The target is a DUF4258 domain-containing protein from Desulfonatronovibrionaceae: MNTLVKMQEALEKRNIIWRRHVLSRMLERNISRDDVFNAIQDGEIIESYPEDKPYPSYLISGFSGNKRIHVVASWDDGAQAVYIITAYIPDEDHFQENGIARKARQ

The starting design is a 94-residue minibinder: SLLLGADLTASDFPDRREARRDLRRRARAARTVEDAVRVLDVFFDVFGTFAREDGDGAQRSALNAHLFEYDERVDSMSLESLRDEALRLIAEAQ

This is the structural model for those sequences.
């Protein structure tokens, strides 16, 4: 079973950990917990960071309604838990119009 | 110029040097725990984004580990400890 499916199953069981820092930033960005949930459930992993500590991390791009959301999440395979690291709306300075392909720096 | 207190992202700074300078200034000026926590919240978000954009796996992993460690301690930290943590992390992000 691939990691995205494991994360989606963890979300269904409410095994998702919202840290204070991400909730604060989501509020400023007008991104709800439901937005993040929807983005992961209908999204795809567009980047993988398997060497991240303490857990591997992933950049997931998905939609909540018409709003494309990027979610960086860490996966704790031992606890079957998702840690939300950050969530944001991709902008044209950093991502192409599809919201997935990165623009070259400079 | 960029305004702290708004939703700041990596794109709000011309480069890492300017981001570091702005966040260091705000860390030194912090007068409440909430001020210092906001500096740290912005730091992790902005420099995490820089590391992901640069493909710098070592820095990205180190920032992620620091974030998890910080989240475990933040509720017990004094203003002075939070300010010191912010200044240390900002200096090391180079």
């Amino acid at each position: 079973m691939n990691t995205l499916v494991k994360m989606q199953e963890a979300l269904e069981k409410r095994n998702i950990i919202w840290r204070r820092h991400v909730l604060s930033r989501m509020l400023e960005r007008n991104i709800s917990r439901d937005d993040v949930f929807n983005a992961i459930q209908d999204g795809e992993i567009i980047e993988s960071y398997p060497e991240d500590k303490p857990y591997p991390s992933y950049l997931i791009s998905g939609f909540s309604g018409n709003k494309r959301i990027h979610v960086v999440a860490s996966w704790d395979d031992g606890a079957q838990a998702v840690y939300i690291i950050t969530a944001y709306i991709p902008d044209e300075d950093h991502f192409q119009e599809n919201g997935i392909a990165r623009k070259a720096r400079q | 110029s960029l305004l702290l207190g708004a939703d700041l992202t990596a794109s709000d700074f011309p480069d890492r040097r300017e981001a570091r300078r702005d966040l260091r200034r705000r860390a030194r000026a912090a007068r409440t725990v909430e001020d210092a926590v906001r500096v740290l919240d912005v730091f992790f978000d902005v420099f995490g984004t820089f590391a992901r954009e640069d493909g710098d796996g070592a820095q990205r992993s180190a920032l992620n580990a620091h974030l998890f460690e910080y989240d475990e301690r933040v509720d017990s930290m004094s203003l002075e400890s939070l300010r010191d943590e912010a200044l240390r992390l900002i200096a090391e992000a180079q």

The site has a basic patch (target R19, R20, R25 and R29), a largely hydrophobic strand surface (Y49, V72, Y83 and I85), and a loop carrying acidic E51 and D52. Target H94, R102 and R105 lie toward the C-terminus. The binder meets this surface mainly with helices 2 and 3.

All structures and binding effects here are computed rather than measured, so they may be mistaken. Each mutant changes the binder and is compared with the parent sequence, meaning the best design so far.

## Mutant 1

With D to E at position 41 and F to D at position 68, predicted binding is far worse. In the parent sequence, D41 on helix 2 pairs with target R20, while F68 on helix 3 nestles among target P54, Y55, S74, Y83 and I85. The mutant cannot be placed reliably, but a carboxylate in that hydrophobic pocket is a likely problem.

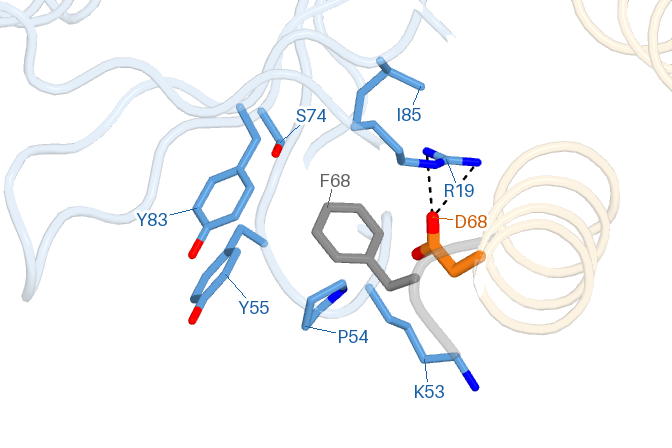
F to D at position 68, old side chain gray and new orange, with target residues including Y55, Y83 and I85 in blue. Dashes in these pictures mark polar contacts in a single prediction; a bond that most other predictions lack is treated as absent in the text.

## Mutant 2

After D to Y at position 54 and G to D at position 57, modelled binding is stronger. On helix 2, Y54 trades a salt bridge to target R105 for a hydrogen bond and packing, and binder F13 and F50 also engage that arginine. This may outweigh placing D57, on helix 3, near the like charge of target E51. Both changes carry forward.

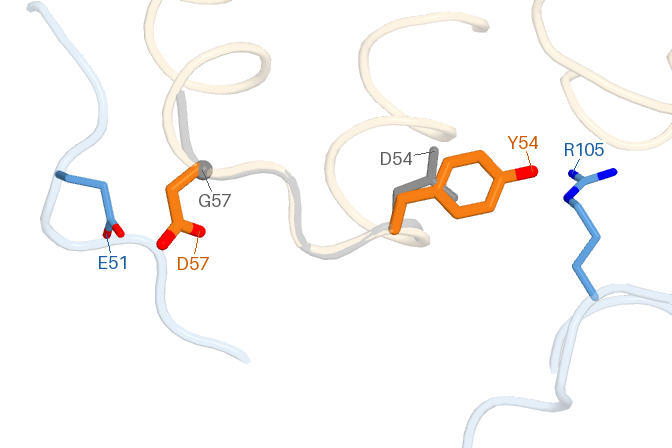
D to Y at position 54 and G to D at position 57, with target E51 and R105.

## Mutant 3

Changing E to M at position 53 and A to N at position 65 is expected to decrease binding. M53 rests against target H94 but gives up glutamate's hydrogen bond there and its salt bridge to target R105. N65 keeps alanine's contacts with target K53, so the lost polar contacts on helix 2 seem the likelier cause.

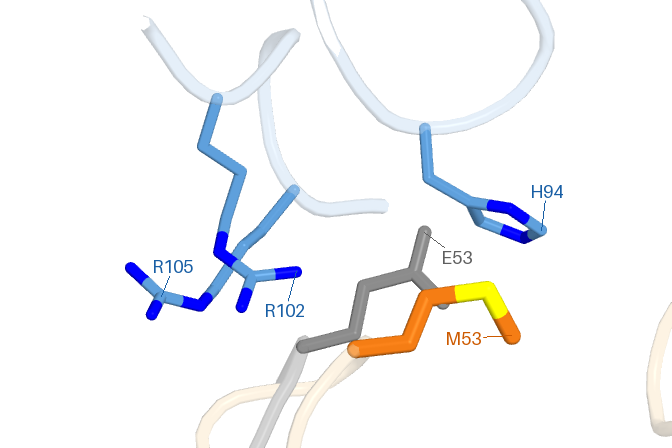
E to M at position 53, with target H94, R102 and R105.

## Mutant 4

The mutant with D to H at position 45 and R to Y at position 52 is predicted to bind far worse. On helix 2, H45 still touches target R25 and R29, but without aspartate's salt bridges. Y52 keeps target V72 and exchanges target Y49 for I85 and T86. Losing the acid between two arginines looks costly, though either change could matter.

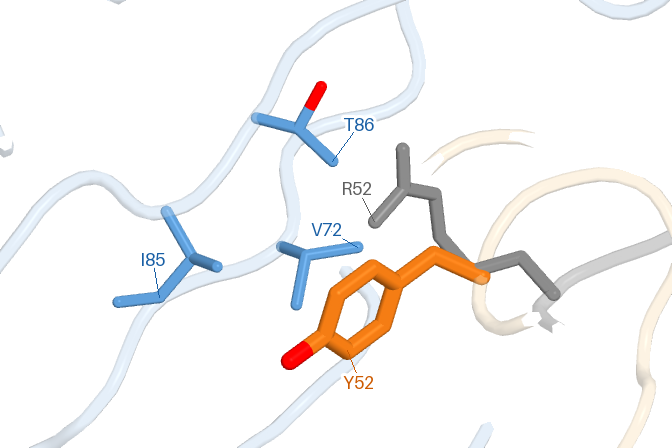
R to Y at position 52, with the old binder laid onto the new pose beside target V72, I85 and T86.

## Mutant 5

With S to Q at position 11 and E to D at position 53, computed binding is about as strong as before. Loop residue Q11 gains a hydrogen bond to target D91, while the shorter acid at 53 leaves target H94 and R105 to pair with R102. The gains and losses may cancel, and the parent sequence stays.

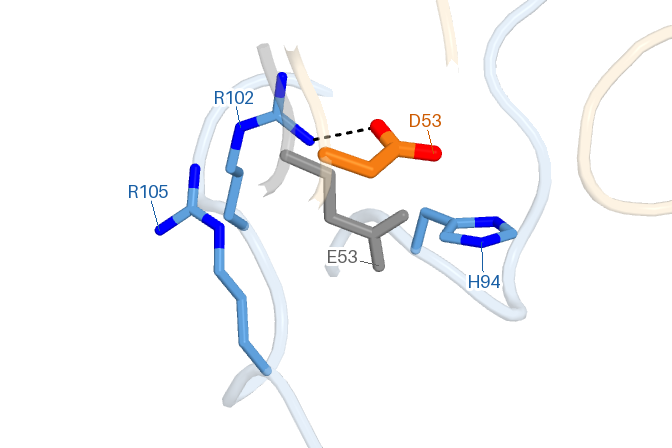
E to D at position 53, with target H94, R102 and R105.

## Mutant 6

Given D to Y at position 41 and Y to D at position 70, binding is expected to fall sharply. Y41 lies against target R20, H21 and S24 without the old salt bridge, and D70 loses tyrosine's hydrogen bond to target R20. Helix 3 also loses hydrogen bonds to the backbone of target E51 and K53, suggesting a wider disturbance.

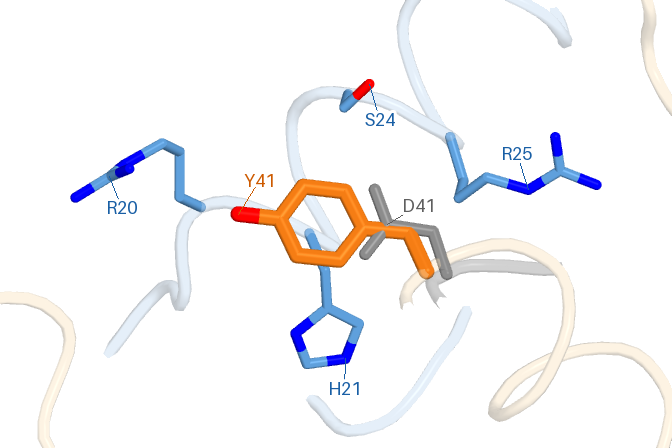
D to Y at position 41, with target R20, H21, S24 and R25.

## Mutant 7

Carrying S to A at position 11 and D to A at position 41, this mutant is predicted to bind better. A11 only grazes target H94. A41 gives up the salt bridge to target R20 and fits against H21 and R25, while binder V37 and D75 take up contact with R20. A small side chain may let helix 2 settle more comfortably. Both changes join the parent sequence.

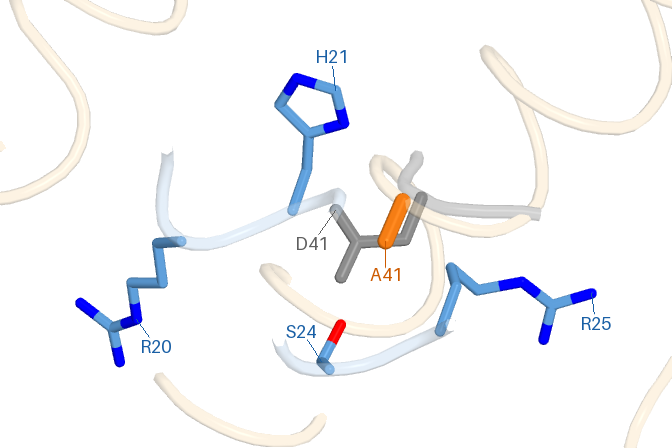
D to A at position 41, with target R20, H21, S24 and R25.

## Mutant 8

After R to H at position 52 and E to K at position 53, modelled binding is much weaker. Binder R52 normally lies on target Y49 and V72, and E53 pairs with target R105. No trustworthy arrangement emerges for the mutant, so repulsion between the new lysine and the target's arginines is only a plausible guess.

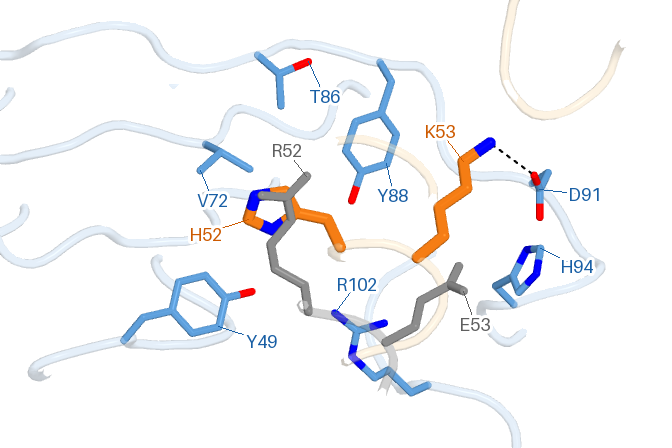
R to H at position 52 and E to K at position 53, with target Y49, V72, H94 and R102.

## Mutant 9

Changing V to I at position 33 and A to G at position 65 is expected to reduce binding. V33 only brushes target R20, and I33 makes no lasting contact. G65 keeps the backbone hydrogen bond with target K53 but loses the packing of alanine's methyl group. Glycine may also make helix 3 less stable.

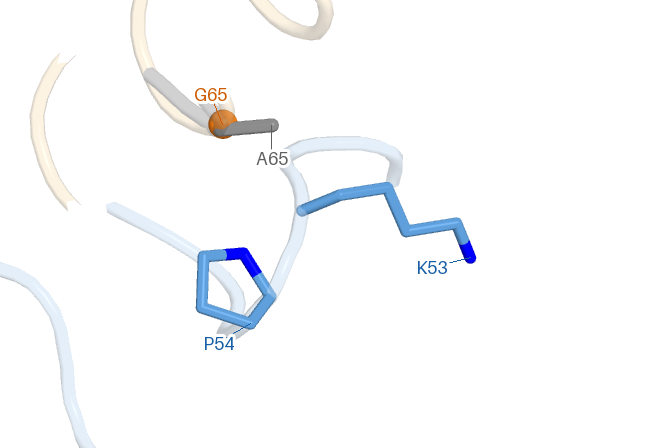
A to G at position 65, with target K53 and P54.

## Mutant 10

With N to D at position 64 and L to M at position 67, the binder is predicted to bind far worse. N64 hydrogen bonds to the backbone of target K53, whereas D64 loses that bond and puts a negative charge near target D52. M67 retains leucine's contacts with target H21 and I85. The binder shifts, with the new acid the more obvious suspect.

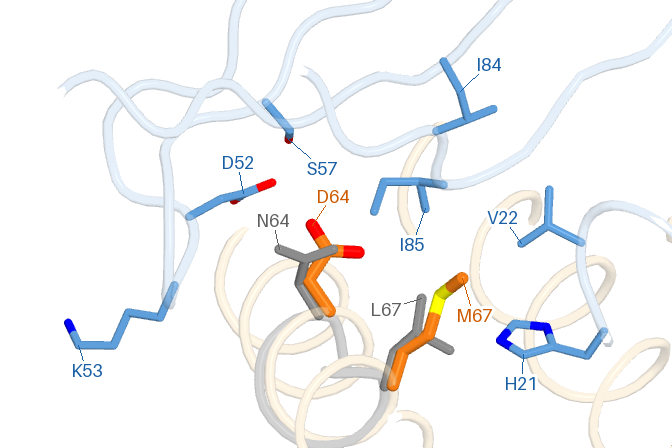
N to D at position 64 and L to M at position 67, with target H21, D52, K53 and I85.

## Mutant 11

In the mutant with R to Q at position 52 and E to D at position 72, computed binding is much weaker. Q52 finds hydrogen bonds to target Y49 and R102, but the binder moves and helix 2 loses contacts, including that of D45 with target T86. The shorter D72 also drops the salt bridge to target R19. The new bonds apparently do not compensate.

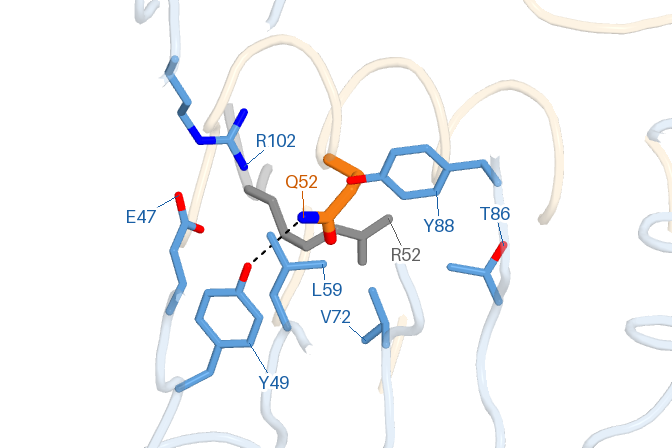
R to Q at position 52, with target Y49, V72, Y88 and R102.

## Mutant 12

Following D to P at position 57 and R to L at position 60, binding is expected to drop steeply. L60 still touches target Y49 and D52, but cannot reproduce arginine's salt bridges to target E51 and D52. P57 removes a like-charge pairing with target E51, yet proline could also disturb helix 3.

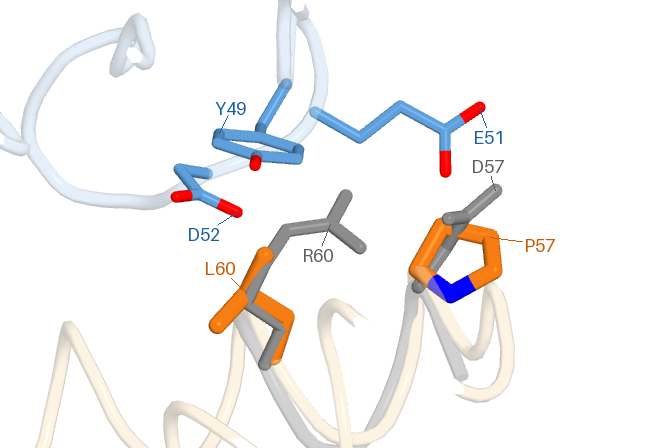
R to L at position 60 and D to P at position 57, with target Y49, E51 and D52.

## Mutant 13

The mutant with A to T at position 41 and E to K at position 72 is predicted to bind worse. T41 contacts target H21 and R25 as alanine does, although binder V37 leaves target R20. K72 loses the salt bridge to target R19, which fits a preference for acids beside this basic patch.

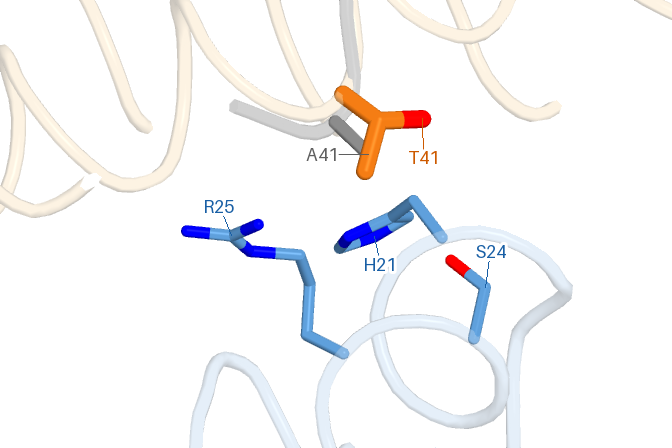
A to T at position 41, with target H21, S24 and R25.

## Mutant 14

With V to S at position 33 and F to I at position 68, modelled binding is much weaker. There is no dependable structure from which to read new contacts. Since V33 is peripheral, the likelier explanation is that isoleucine, though hydrophobic, cannot replace the broad ring of F68 against target Y55, Y83 and their neighbours.

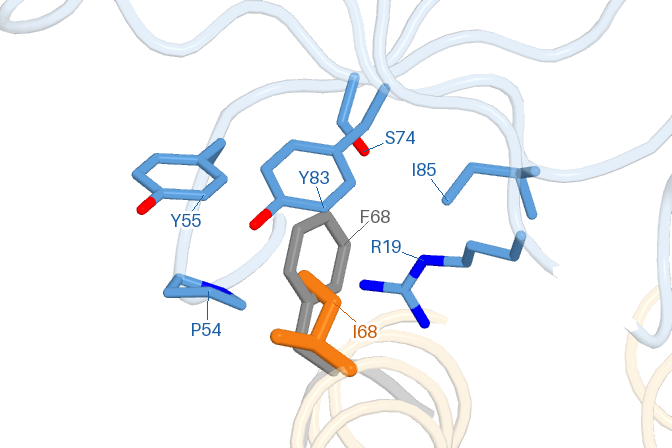
F to I at position 68, with target P54, Y55, Y83 and I85.

## Mutant 15

Changing A to G at position 11 and R to K at position 60 is expected to decrease binding. Position 11 remains at the fringe, near target H94. K60 stays against target Y49 but loses the salt bridges to E51 and D52. Positive charge alone seems insufficient, and arginine's reach and forked tip probably matter.

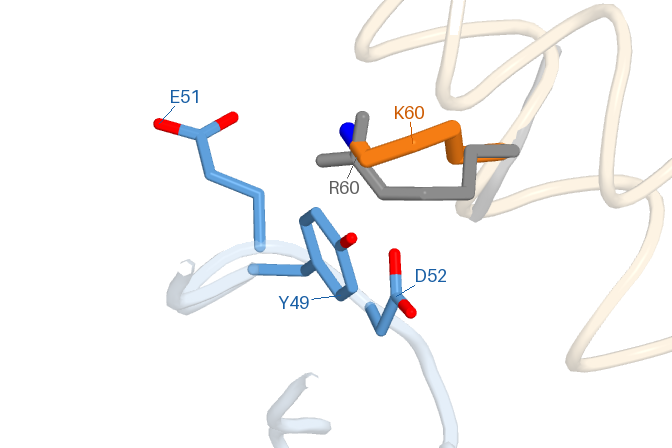
R to K at position 60, with target Y49, E51 and D52.

## Mutant 16

After R to Q at position 52 and D to H at position 57, predicted binding is much weaker. H57 leaves target E51 for Y49, removing a like-charge pairing. Q52 again hydrogen bonds to target Y49 and R102, and the binder shifts, losing the same helix 2 contacts as mutant 11. That repetition suggests R52 helps hold the binder in position.

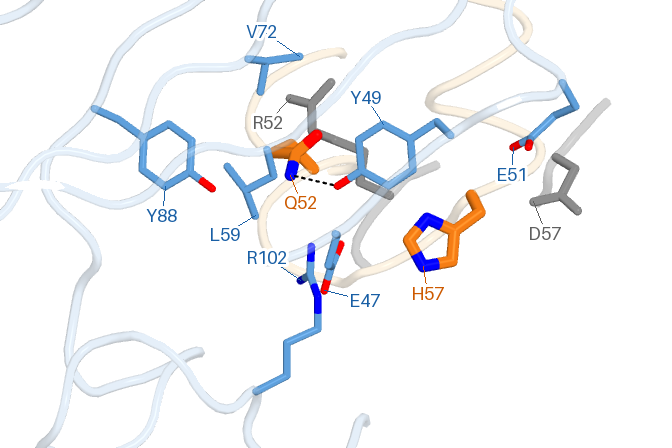
R to Q at position 52 and D to H at position 57, with target Y49, E51, V72 and R102.

## Mutant 17

Given V to N at position 42 and Y to D at position 54, binding is expected to fall greatly. N42 replaces valine's nonpolar contact with target R25 by a hydrogen bond. D54 loses tyrosine's hold on target R105 without recovering the starting salt bridge. Packing along these arginines appears valuable, though the two effects cannot be separated.

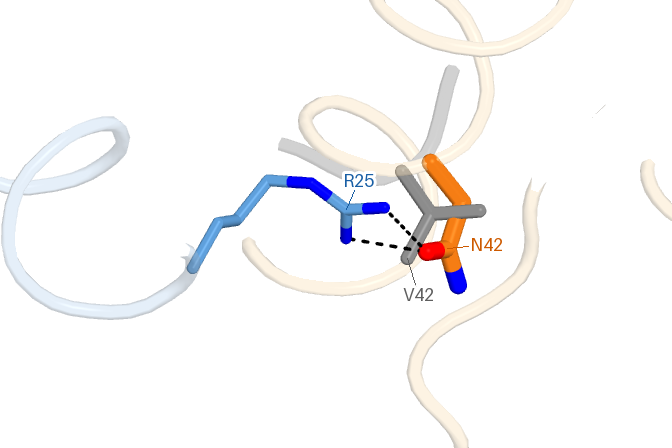
V to N at position 42, with target R25.

## Mutant 18

With D to Q at position 57 and R to Q at position 60, the mutant is predicted to bind far worse. Q57 stays against target E51 without the like charge. Q60 hydrogen bonds to target D52, but the salt bridges to the acidic loop disappear, probably costing more than the reduced repulsion returns.

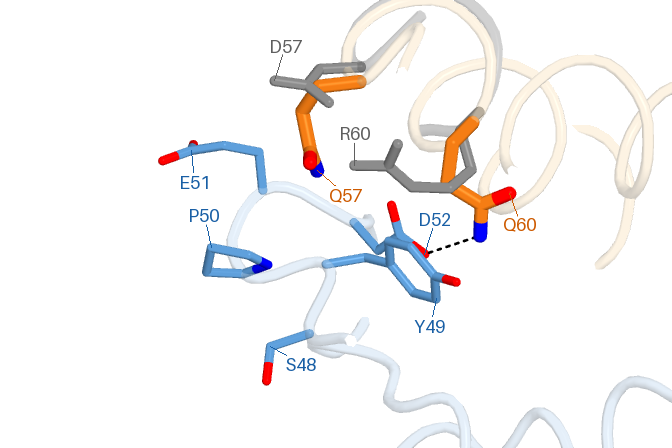
R to Q at position 60 and D to Q at position 57, with target Y49, E51 and D52.

## What the predictions favor

Mutant 7 is the best design overall, with far better predicted binding than the start. It carries A11, A41, Y54 and D57: SLLLGADLTAADFPDRREARRDLRRRARAARTVEDAVRVLAVFFDVFGTFAREYGDDAQRSALNAHLFEYDERVDSMSLESLRDEALRLIAEAQ

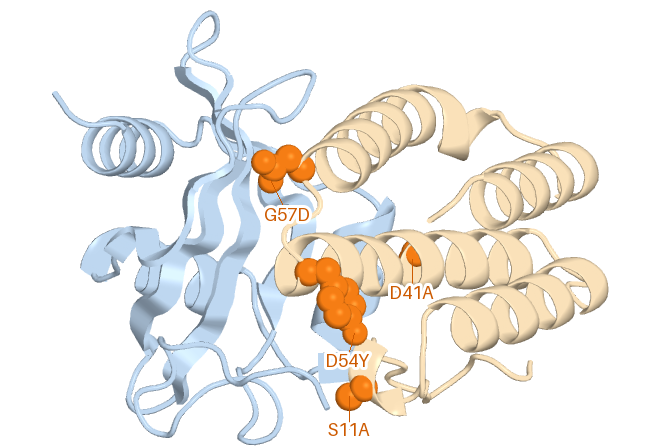
The whole final complex, target pale blue and binder pale orange, with side chains that differ from the start as orange spheres.

Because the changes come in pairs, preferences at single positions are inferences. On binder helix 3, the predictions favor an aromatic F68 in the hydrophobic pocket and arginine at 60 against target E51 and D52. Binder S61, N64 and A65 hydrogen bond to that target loop's backbone, while acids at 72 and 75 meet target R19 and R20.

On helix 2, they favor a small A41, a nonpolar V42 and an acidic D45 around target R25, with the long R52 across target Y49 and V72. An acid at 53 and tyrosine at 54 suit the target's C-terminal arginines.

The changes to avoid, on these predictions, are replacing binder R52, R60 or F68, even with something similar, and introducing bulk at 41, an acid at 64, glycine at 65, or lysine at 53 or 72.